# Antibody variants against a putative transcriptional regulator

The target is a putative transcriptional regulator from Alphaproteobacteria: MQFSPDVLNEKCGSRAVLSHVTSRWGALVLIALMDGTLRFSALRRRVGGVSERMLTQSLRLLEDDGLIERIAHQVVPPHVDYRLTPIGTDVARNVLALARCIESNLDTITRFQNARASA

The starting antibody Fv, numbered sequentially along each chain, is: VH: QVQLQQSGPRLVRPSQTLSLTCAISGDSITNSDSLWSWIRQSPSRGLEWLGRTVYDGEWENDYAVSVKSRITVNPDTSRNQFTLQLNSVTPEDTALYYCARTYWDPDSDSGDVFDYWGQGTLVTVSS VL: QSALTQPASVSGSPGQSITISCTGTSSGFFFQSDVNWYQQHPDKAPKVLLYEDSKRASGVSSRFSGSKSGNTASLTISGLQAEDQADYHCSSYFVFTGYVFGGGTKLTVL

Structure prediction before any mutation:
Amino acid sequence: MQFSPDVLNEKCGSRAVLSHVTSRWGALVLIALMDGTLRFSALRRRVGGVSERMLTQSLRLLEDDGLIERIAHQVVPPHVDYRLTPIGTDVARNVLALARCIESNLDTITRFQNARASA
Amino acid sequence: QVQLQQSGPRLVRPSQTLSLTCAISGDSITNSDSLWSWIRQSPSRGLEWLGRTVYDGEWENDYAVSVKSRITVNPDTSRNQFTLQLNSVTPEDTALYYCARTYWDPDSDSGDVFDYWGQGTLVTVSS
Amino acid sequence: QSALTQPASVSGSPGQSITISCTGTSSGFFFQSDVNWYQQHPDKAPKVLLYEDSKRASGVSSRFSGSKSGNTASLTISGLQAEDQADYHCSSYFVFTGYVFGGGTKLTVL
Repeated sequence: MQFSPDVLNEKCGSRAVLSHVTSRWGALVLIALMDGTLRFSALRRRVGGVSERMLTQSLRLLEDDGLIERIAHQVVPPHVDYRLTPIGTDVARNVLALARCIESNLDTITRFQNARASA
Repeated sequence: QVQLQQSGPRLVRPSQTLSLTCAISGDSITNSDSLWSWIRQSPSRGLEWLGRTVYDGEWENDYAVSVKSRITVNPDTSRNQFTLQLNSVTPEDTALYYCARTYWDPDSDSGDVFDYWGQGTLVTVSS
Repeated sequence: QSALTQPASVSGSPGQSITISCTGTSSGFFFQSDVNWYQQHPDKAPKVLLYEDSKRASGVSSRFSGSKSGNTASLTISGLQAEDQADYHCSSYFVFTGYVFGGGTKLTVL
């Protein structure tokens, strides 16, 4: 029996999802929602440095992937909340762990980069 | 034009609470496109962001980890102003304190920009 | 210690170009926003100079330009003038940390 990792196949749907969750805004949205449900404006402030257009685009991709869910409220003024799905929570946890792994190795990474710039 | 006018005492004793006020003209403290921050500056630490408040149907506060246990930023809608309270001060809290507005552009990918600053208040913490 | 590192001082002669660096951690990867730059003359509040790495604030001369490569942002001042003598601060927003400023760079015009 032969199994291939789906993310290594460029035509696989899992590669597209991986690109969404590791993108600048996709990763940050997932991480920001780990502490709970946020309305659009609070999410934008928590992520920081993102336009409404780019945030809307990232949220649509993550929603289409089933990683977040959109909750529309009928209030005045109307607003929309977002939260992680169960699968989205698993993905967000791993995205955060990846980012923290890089950060915890920052001194070593910086020394390597400085050595190449000097060469 | 947005203007930020600071007031408050310039001398505070150790263990007491530092309290400063920032009065806003030309904008509203409840304008959801504006975030209201306190920043301080000292020779040893340079510029240091302390915290912010914003109104967006409800008040949202965010504080720097270094002062999170001691800081409160309080909006006052009726006076269109916001205050800094920093508890249990030590001489290390001696600094030039600024209030500042952060602009939130819906169409920008930028990080937050501190586009209007108060005049600054030098606060000395000593006995 | 700041997560953004700037040289303590830089100097140049009138008419020259100078560059001030602002180096972040590798976290410009996920946690750091675009870099903003502020100019601060003695006894004055900082004034926004550049935002979004390279965009000039209203009224700022085209002699001021910015760029970012990897985790290092750069502010370049061409055609250096006496009034450019000031402190320069970089800043970014970091997720989970908040706004961070670099240590500042004192520019001396000789």

All structures and effects on binding described here are a prediction model's presumably reasonable estimates, not measurements.

## The heavy-chain loops around target R44 and R45

The first variant makes heavy-chain V54I in the starting design, which serves as the incumbent, or best design so far. V54, in CDR-H2, rests against target R45. Probably, V54I leaves the antibody binding less tightly, and it is set aside. No reliable pose emerges, so any reason is tentative, but there may be little room for an extra carbon beside R45.

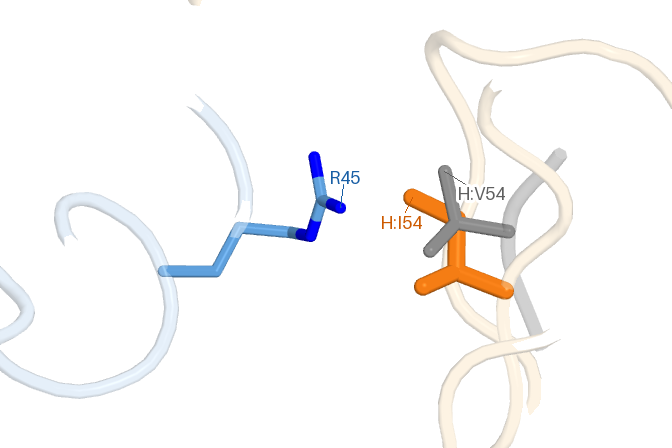
Heavy-chain V54I is shown beside target R45, with the old side chain gray, the new one orange and the target blue. The close-ups each come from a single predicted structure, whose polar contacts are dashed; the text goes by what most predictions agree on, which may be fewer bonds.

Heavy-chain R52E/D56E/S108L alters two loops. R52 grazes target R45, D56 forms a salt bridge with R45 and hydrogen bonds with target R39 and S41, and S108 pairs backbone to backbone with target S51. This mutant should bind less avidly than the incumbent. Its placement is uncertain. Glutamate keeps the charge of D56, but its extra length could upset those bonds.

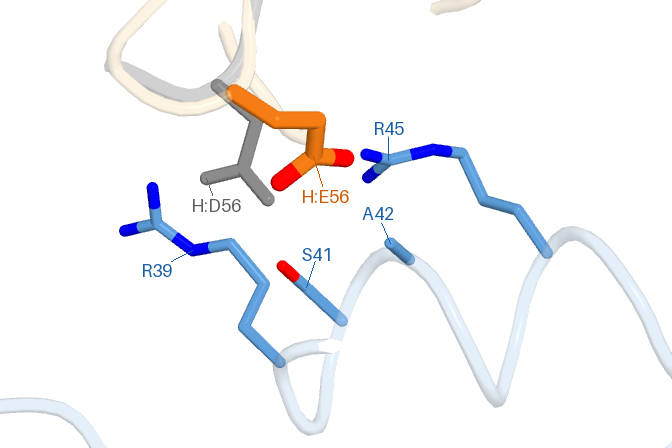
Heavy-chain D56E is overlaid on the incumbent's pose near target R39, S41 and R45.

Heavy-chain V54Y/P106E comes with light-chain F29R. V54 touches target R45, P106 lies against target E52 and shares a backbone hydrogen bond with it, and F29 has no consistent partner. With these mutations, the complex is expected to form less readily. The new contacts are unresolved, although tyrosine might crowd R45 and glutamate might repel E52.

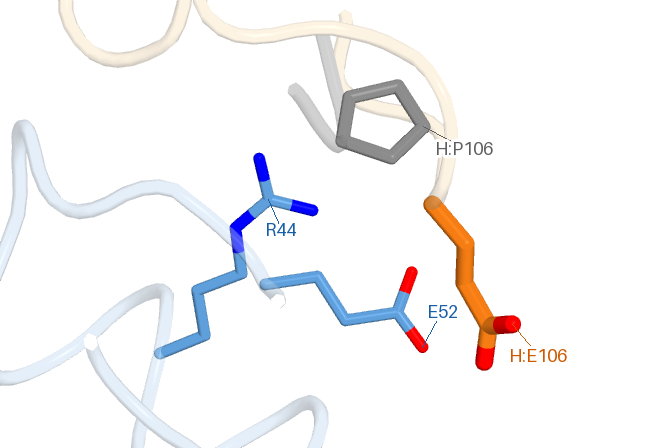
Heavy-chain P106E is shown with target R44 and E52.

Heavy-chain R52G with light-chain F29G/D34E changes peripheral residues: R52 only brushes target R45, and the other two make no lasting contact. According to the prediction, the combination makes the antibody worse at holding the target. No dependable pose results, and the old contacts do not explain the decline.

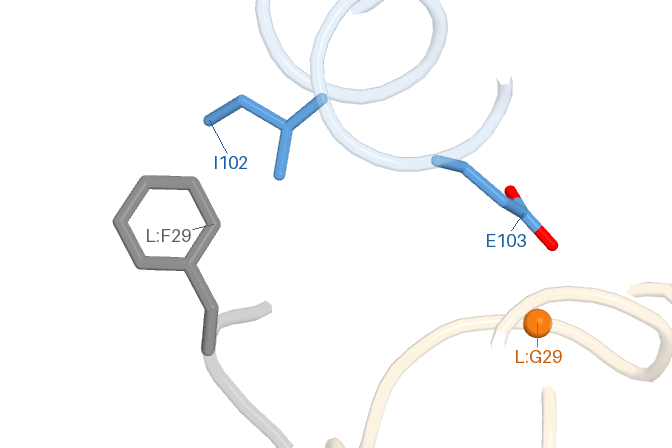
Light-chain F29G is overlaid on the incumbent's pose near target I102 and E103.

Heavy-chain D56Y/D105H/P106H replaces the aspartate that engages target R39, S41 and R45, along with two CDR-H3 residues whose backbones bond to target R44 and E52, respectively. The variant's predicted affinity comes out behind the incumbent's. Its binding geometry is unclear, but removing two negative charges beside a cluster of arginines plausibly costs electrostatic attraction.

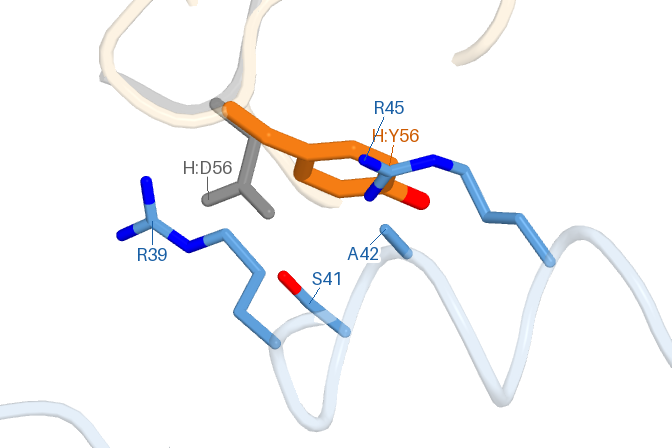
Heavy-chain D56Y is overlaid on the incumbent's pose near target R39, S41 and R45.

## CDR-H3 and the hydrophobic patch around target I31

Heavy-chain D105S/S110R is paired with light-chain F96M. D105 bonds through its backbone to target R44, S110 skims target G49 and V50, and F96 sits on target I31 and L96. These mutations probably leave the antibody binding less tightly. The variant finds no convincing pose. Perhaps the shift toward positive charge suits the target's arginines poorly, or methionine covers the hydrophobic patch less well than a ring.

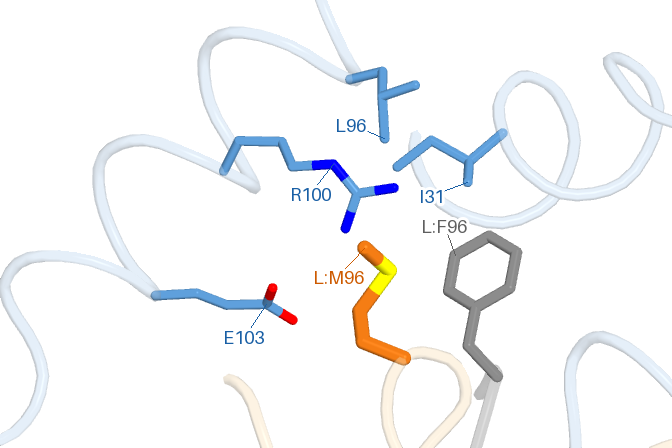
Light-chain F96M is shown with target I31, L96, R100 and E103.

Heavy-chain D107L/S108N changes neighbors in CDR-H3. D107 lightly touches target R44 and S51, while S108 shares a backbone hydrogen bond with S51. The double mutant should bind less avidly than the incumbent. Its contacts cannot be assigned reliably. Because a backbone bond needs no particular side chain, the cause may be altered loop shape or the lost negative charge.

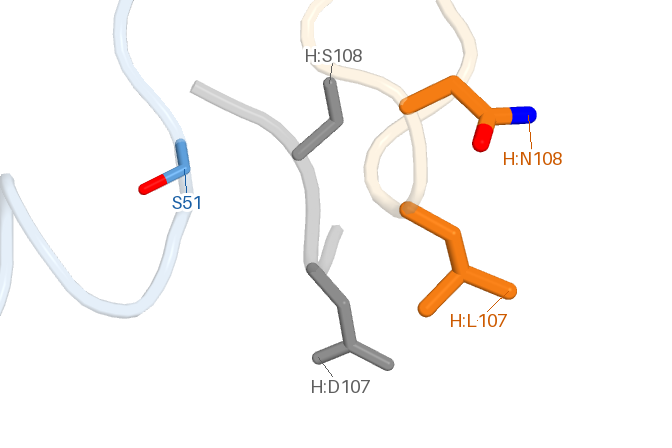
Heavy-chain D107L/S108N is shown with target S51.

Heavy-chain D105W with light-chain F31V enlarges one side chain and shrinks another. D105 bonds to target R44, and F31, in CDR-L1, covers target L28, I31 and A99. If the antibody undergoes both mutations, its complex is predicted to form less readily. No clear pose appears. Valine may be too short to span that patch, or tryptophan too bulky for its loop.

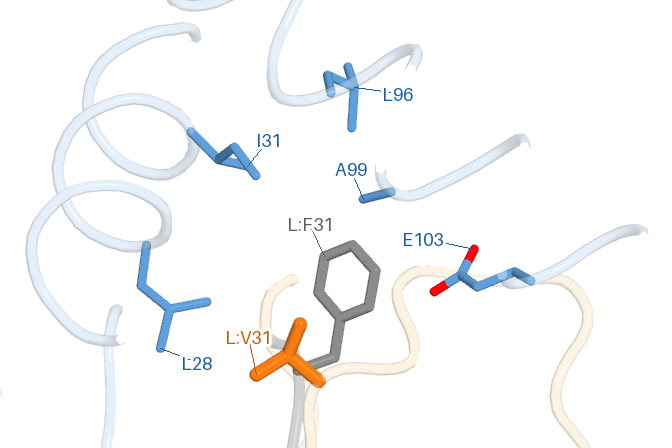
Light-chain F31V is shown with target L28, I31 and A99.

Heavy-chain W104M replaces a CDR-H3 tryptophan that leans on target R44. According to the prediction, W104M makes the antibody better at holding the target, and the variant becomes the incumbent. M104 lies against both R44 and R45 of the target. A flexible methionine probably follows the aliphatic stems of these arginines more closely than a rigid indole can. Since it is the only mutation, it earns the credit.

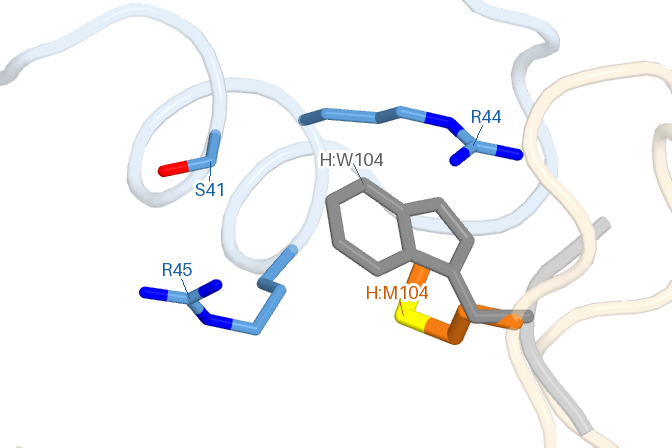
Heavy-chain W104M is shown with target S41, R44 and R45.

## The loops facing target E52 and E103

Heavy-chain E60S/P106K and light-chain F29H are added to the M104 design. E60 forms a salt bridge with target R45, and P106 contacts target E52. In this incumbent, F29 touches target L106 and bonds through its backbone to target E103. The variant's computed affinity comes out far behind. It has no trustworthy pose. Losing the salt bridge and the proline's rigidity could both matter, but the three effects cannot be separated.

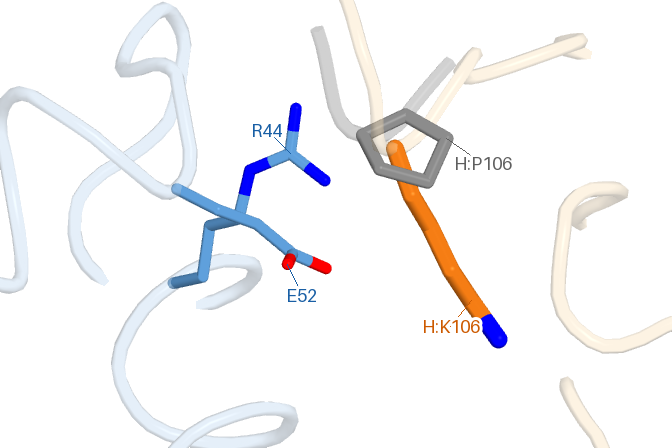
Heavy-chain P106K is overlaid on the incumbent's pose near target R44 and E52.

Heavy-chain D33R/D109S replaces two aspartates. D33, in CDR-H1, has no stable target contact, whereas D109 hydrogen-bonds to both the backbone and side chain of target S51. Probably, the pair leaves the antibody binding more tightly, and both mutations are carried forward. R33 forms a salt bridge with target E52, despite lying near the like charge of target R44. S109 gives up the S51 bonds and settles against target G49, while light-chain S26 gains contact with target L106. The new salt bridge may outweigh the repulsion and the lost bonds, although neither mutation is tested alone.

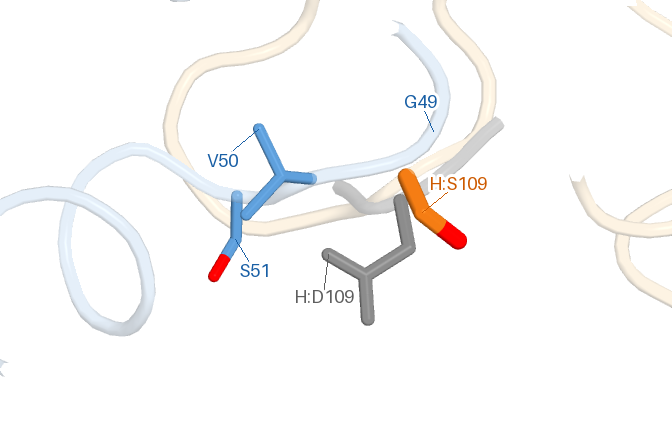
Heavy-chain D109S is shown with target G49, V50 and S51.

Heavy-chain L35D with light-chain F30H makes two hydrophobic positions polar. L35 rests on target R45. F30 contacts target A27, L28, A99 and E103, and its backbone bonds to E103. This mutant should bind far less avidly than the incumbent. The model cannot place it with confidence. Although aspartate could in principle pair with R45, the result suggests that nonpolar contact matters at one or both sites.

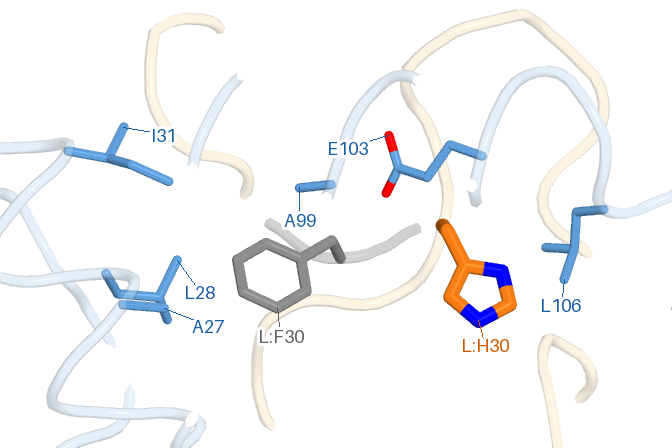
Light-chain F30H is overlaid on the incumbent's pose near target A27, L28, A99 and E103.

## CDR-H2 and CDR-L3 along target R39 to G48

Heavy-chain D56A/E58D accompanies light-chain F29Y. D56 now forms salt bridges with target R39 and R45 and still bonds to target S41. E58 also pairs with R39, and the F29 backbone bonds to target E103. With these mutations, the complex is expected to form far less readily. The pose is undetermined, but alanine cannot make the polar side-chain contacts of D56, and the shorter D58 may not reach R39.

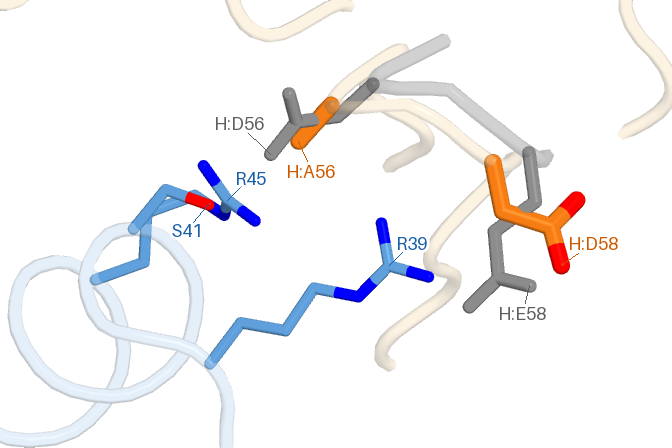
Heavy-chain D56A/E58D is shown with target R39, S41 and R45.

Heavy-chain E58Y is combined with light-chain F30V/V95F. E58 has its salt bridge to target R39, F30 lies across target A27, L28, A99 and E103, and V95 touches only target V47. According to the prediction, this set makes the antibody better at holding the target, and it becomes the incumbent.

Light-chain F95 now reaches target L28, I31, A32, R46 and V47, adding a backbone hydrogen bond to R46, while the smaller light-chain V30 contacts target L106. Heavy-chain Y58 lies against target R39 and hydrogen-bonds to target R45, although the R39 salt bridges from heavy-chain positions 56 and 58 disappear, as does the light-chain S26 contact. Heavy-chain M104 gains a backbone bond to target R44, and heavy-chain S109 reaches target V50. Filling the hydrophobic patch with F95 is a plausible explanation, but the gain belongs to the three mutations together.

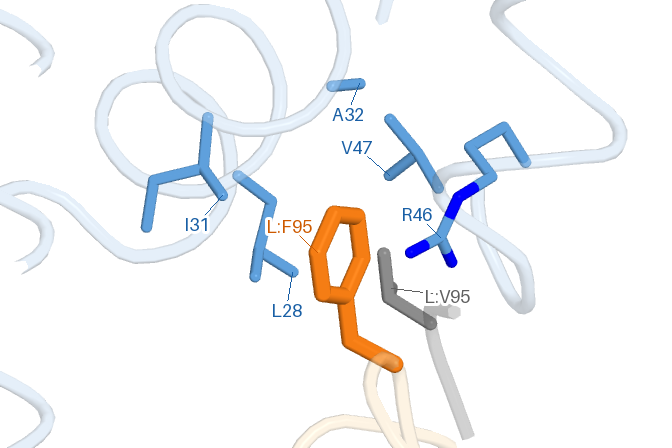
Light-chain V95F is shown with target L28, I31, A32, R46 and V47.

Heavy-chain D56W/D105Q removes two carboxylates from this new incumbent. D56 engages target R39, S41 and R45, and the D105 backbone bonds to target R44. The variant's predicted affinity comes out far behind. No credible pose is found. Tryptophan cannot form the R45 salt bridge, and since variants with glutamate, tyrosine or alanine here also trail, the site may need both the charge and the small size of aspartate.

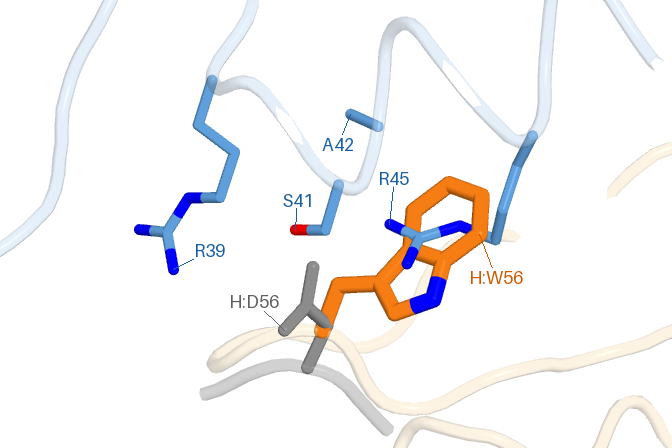
Heavy-chain D56W is overlaid on the incumbent's pose near target R39, S41 and R45.

Heavy-chain S109D restores an aspartate alongside light-chain Q32Y/Y93E. S109 touches target G49 and V50. Q32 bonds to target R24 and the backbone of target V47, while Y93 bonds to the backbone of target R46 and covers target V47 and G48. Probably, these mutations leave the antibody binding far less tightly, so the incumbent stands.

Heavy-chain D109 regains a bond to the backbone of target S51, and light-chain F31 picks up target L28. However, light-chain Y32 keeps only the R24 bond, and light-chain E93 only the G48 contact. Heavy-chain M104 and light-chain F95 also lose their backbone bonds. The likely cost is a thinner hydrogen-bond network along target R44 to V47.

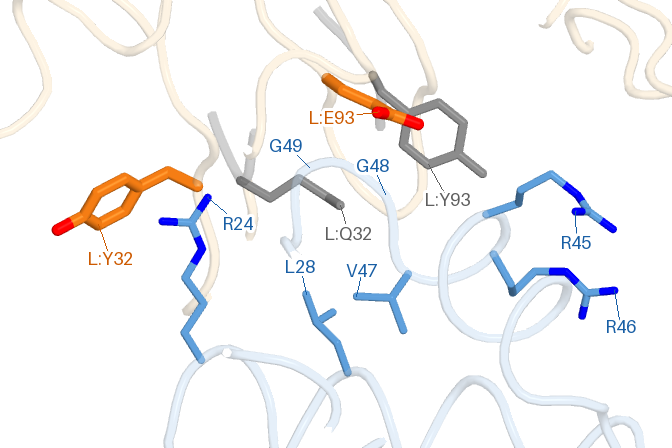
Light-chain Q32Y/Y93E is shown with target R24, R46, V47 and G48.

## The whole interface

The best design carries heavy-chain D33R/E58Y/W104M/D109S and light-chain F30V/V95F. Its interface is modeled with confidence, and it is predicted to bind far better than the starting design.

Its sequence is: VH: QVQLQQSGPRLVRPSQTLSLTCAISGDSITNSRSLWSWIRQSPSRGLEWLGRTVYDGYWENDYAVSVKSRITVNPDTSRNQFTLQLNSVTPEDTALYYCARTYMDPDSSSGDVFDYWGQGTLVTVSS VL: QSALTQPASVSGSPGQSITISCTGTSSGFVFQSDVNWYQQHPDKAPKVLLYEDSKRASGVSSRFSGSKSGNTASLTISGLQAEDQADYHCSSYFFFTGYVFGGGTKLTVL

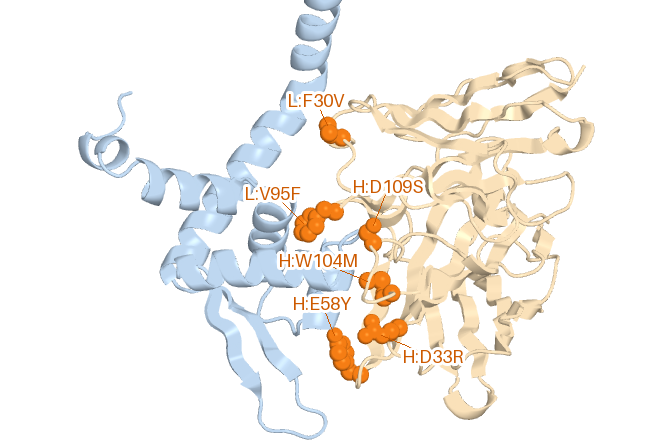
The final complex is shown with the target pale blue, the antibody pale orange and the side chains that differ from the start as orange spheres.

The predictions favor a binder that meets target R39, R44 and R45 with both charge and nonpolar contact. Heavy-chain D56 and E60 supply carboxylates, L35, V54 and M104 supply hydrophobic side chains of modest size, and Y58 adds a ring and a hydrogen bond. Near target E52, the favored design has a positive heavy-chain R33 and retains heavy-chain P106, with a small heavy-chain S109 against target G49 and V50.

In the light chain, the predictions favor aromatic F95 and F96 over the hydrophobic patch around target I31, a nonpolar residue at position 30, and Q32 and Y93 to hydrogen-bond with the target backbone at V47 and R46.

They disfavor enlarging heavy-chain V54, replacing heavy-chain D56, E60, D105 or P106, and placing acids at heavy-chain 35 or light-chain 93. Only heavy-chain V54I and W104M are tested singly, so the other preferences are inferences from combined mutations.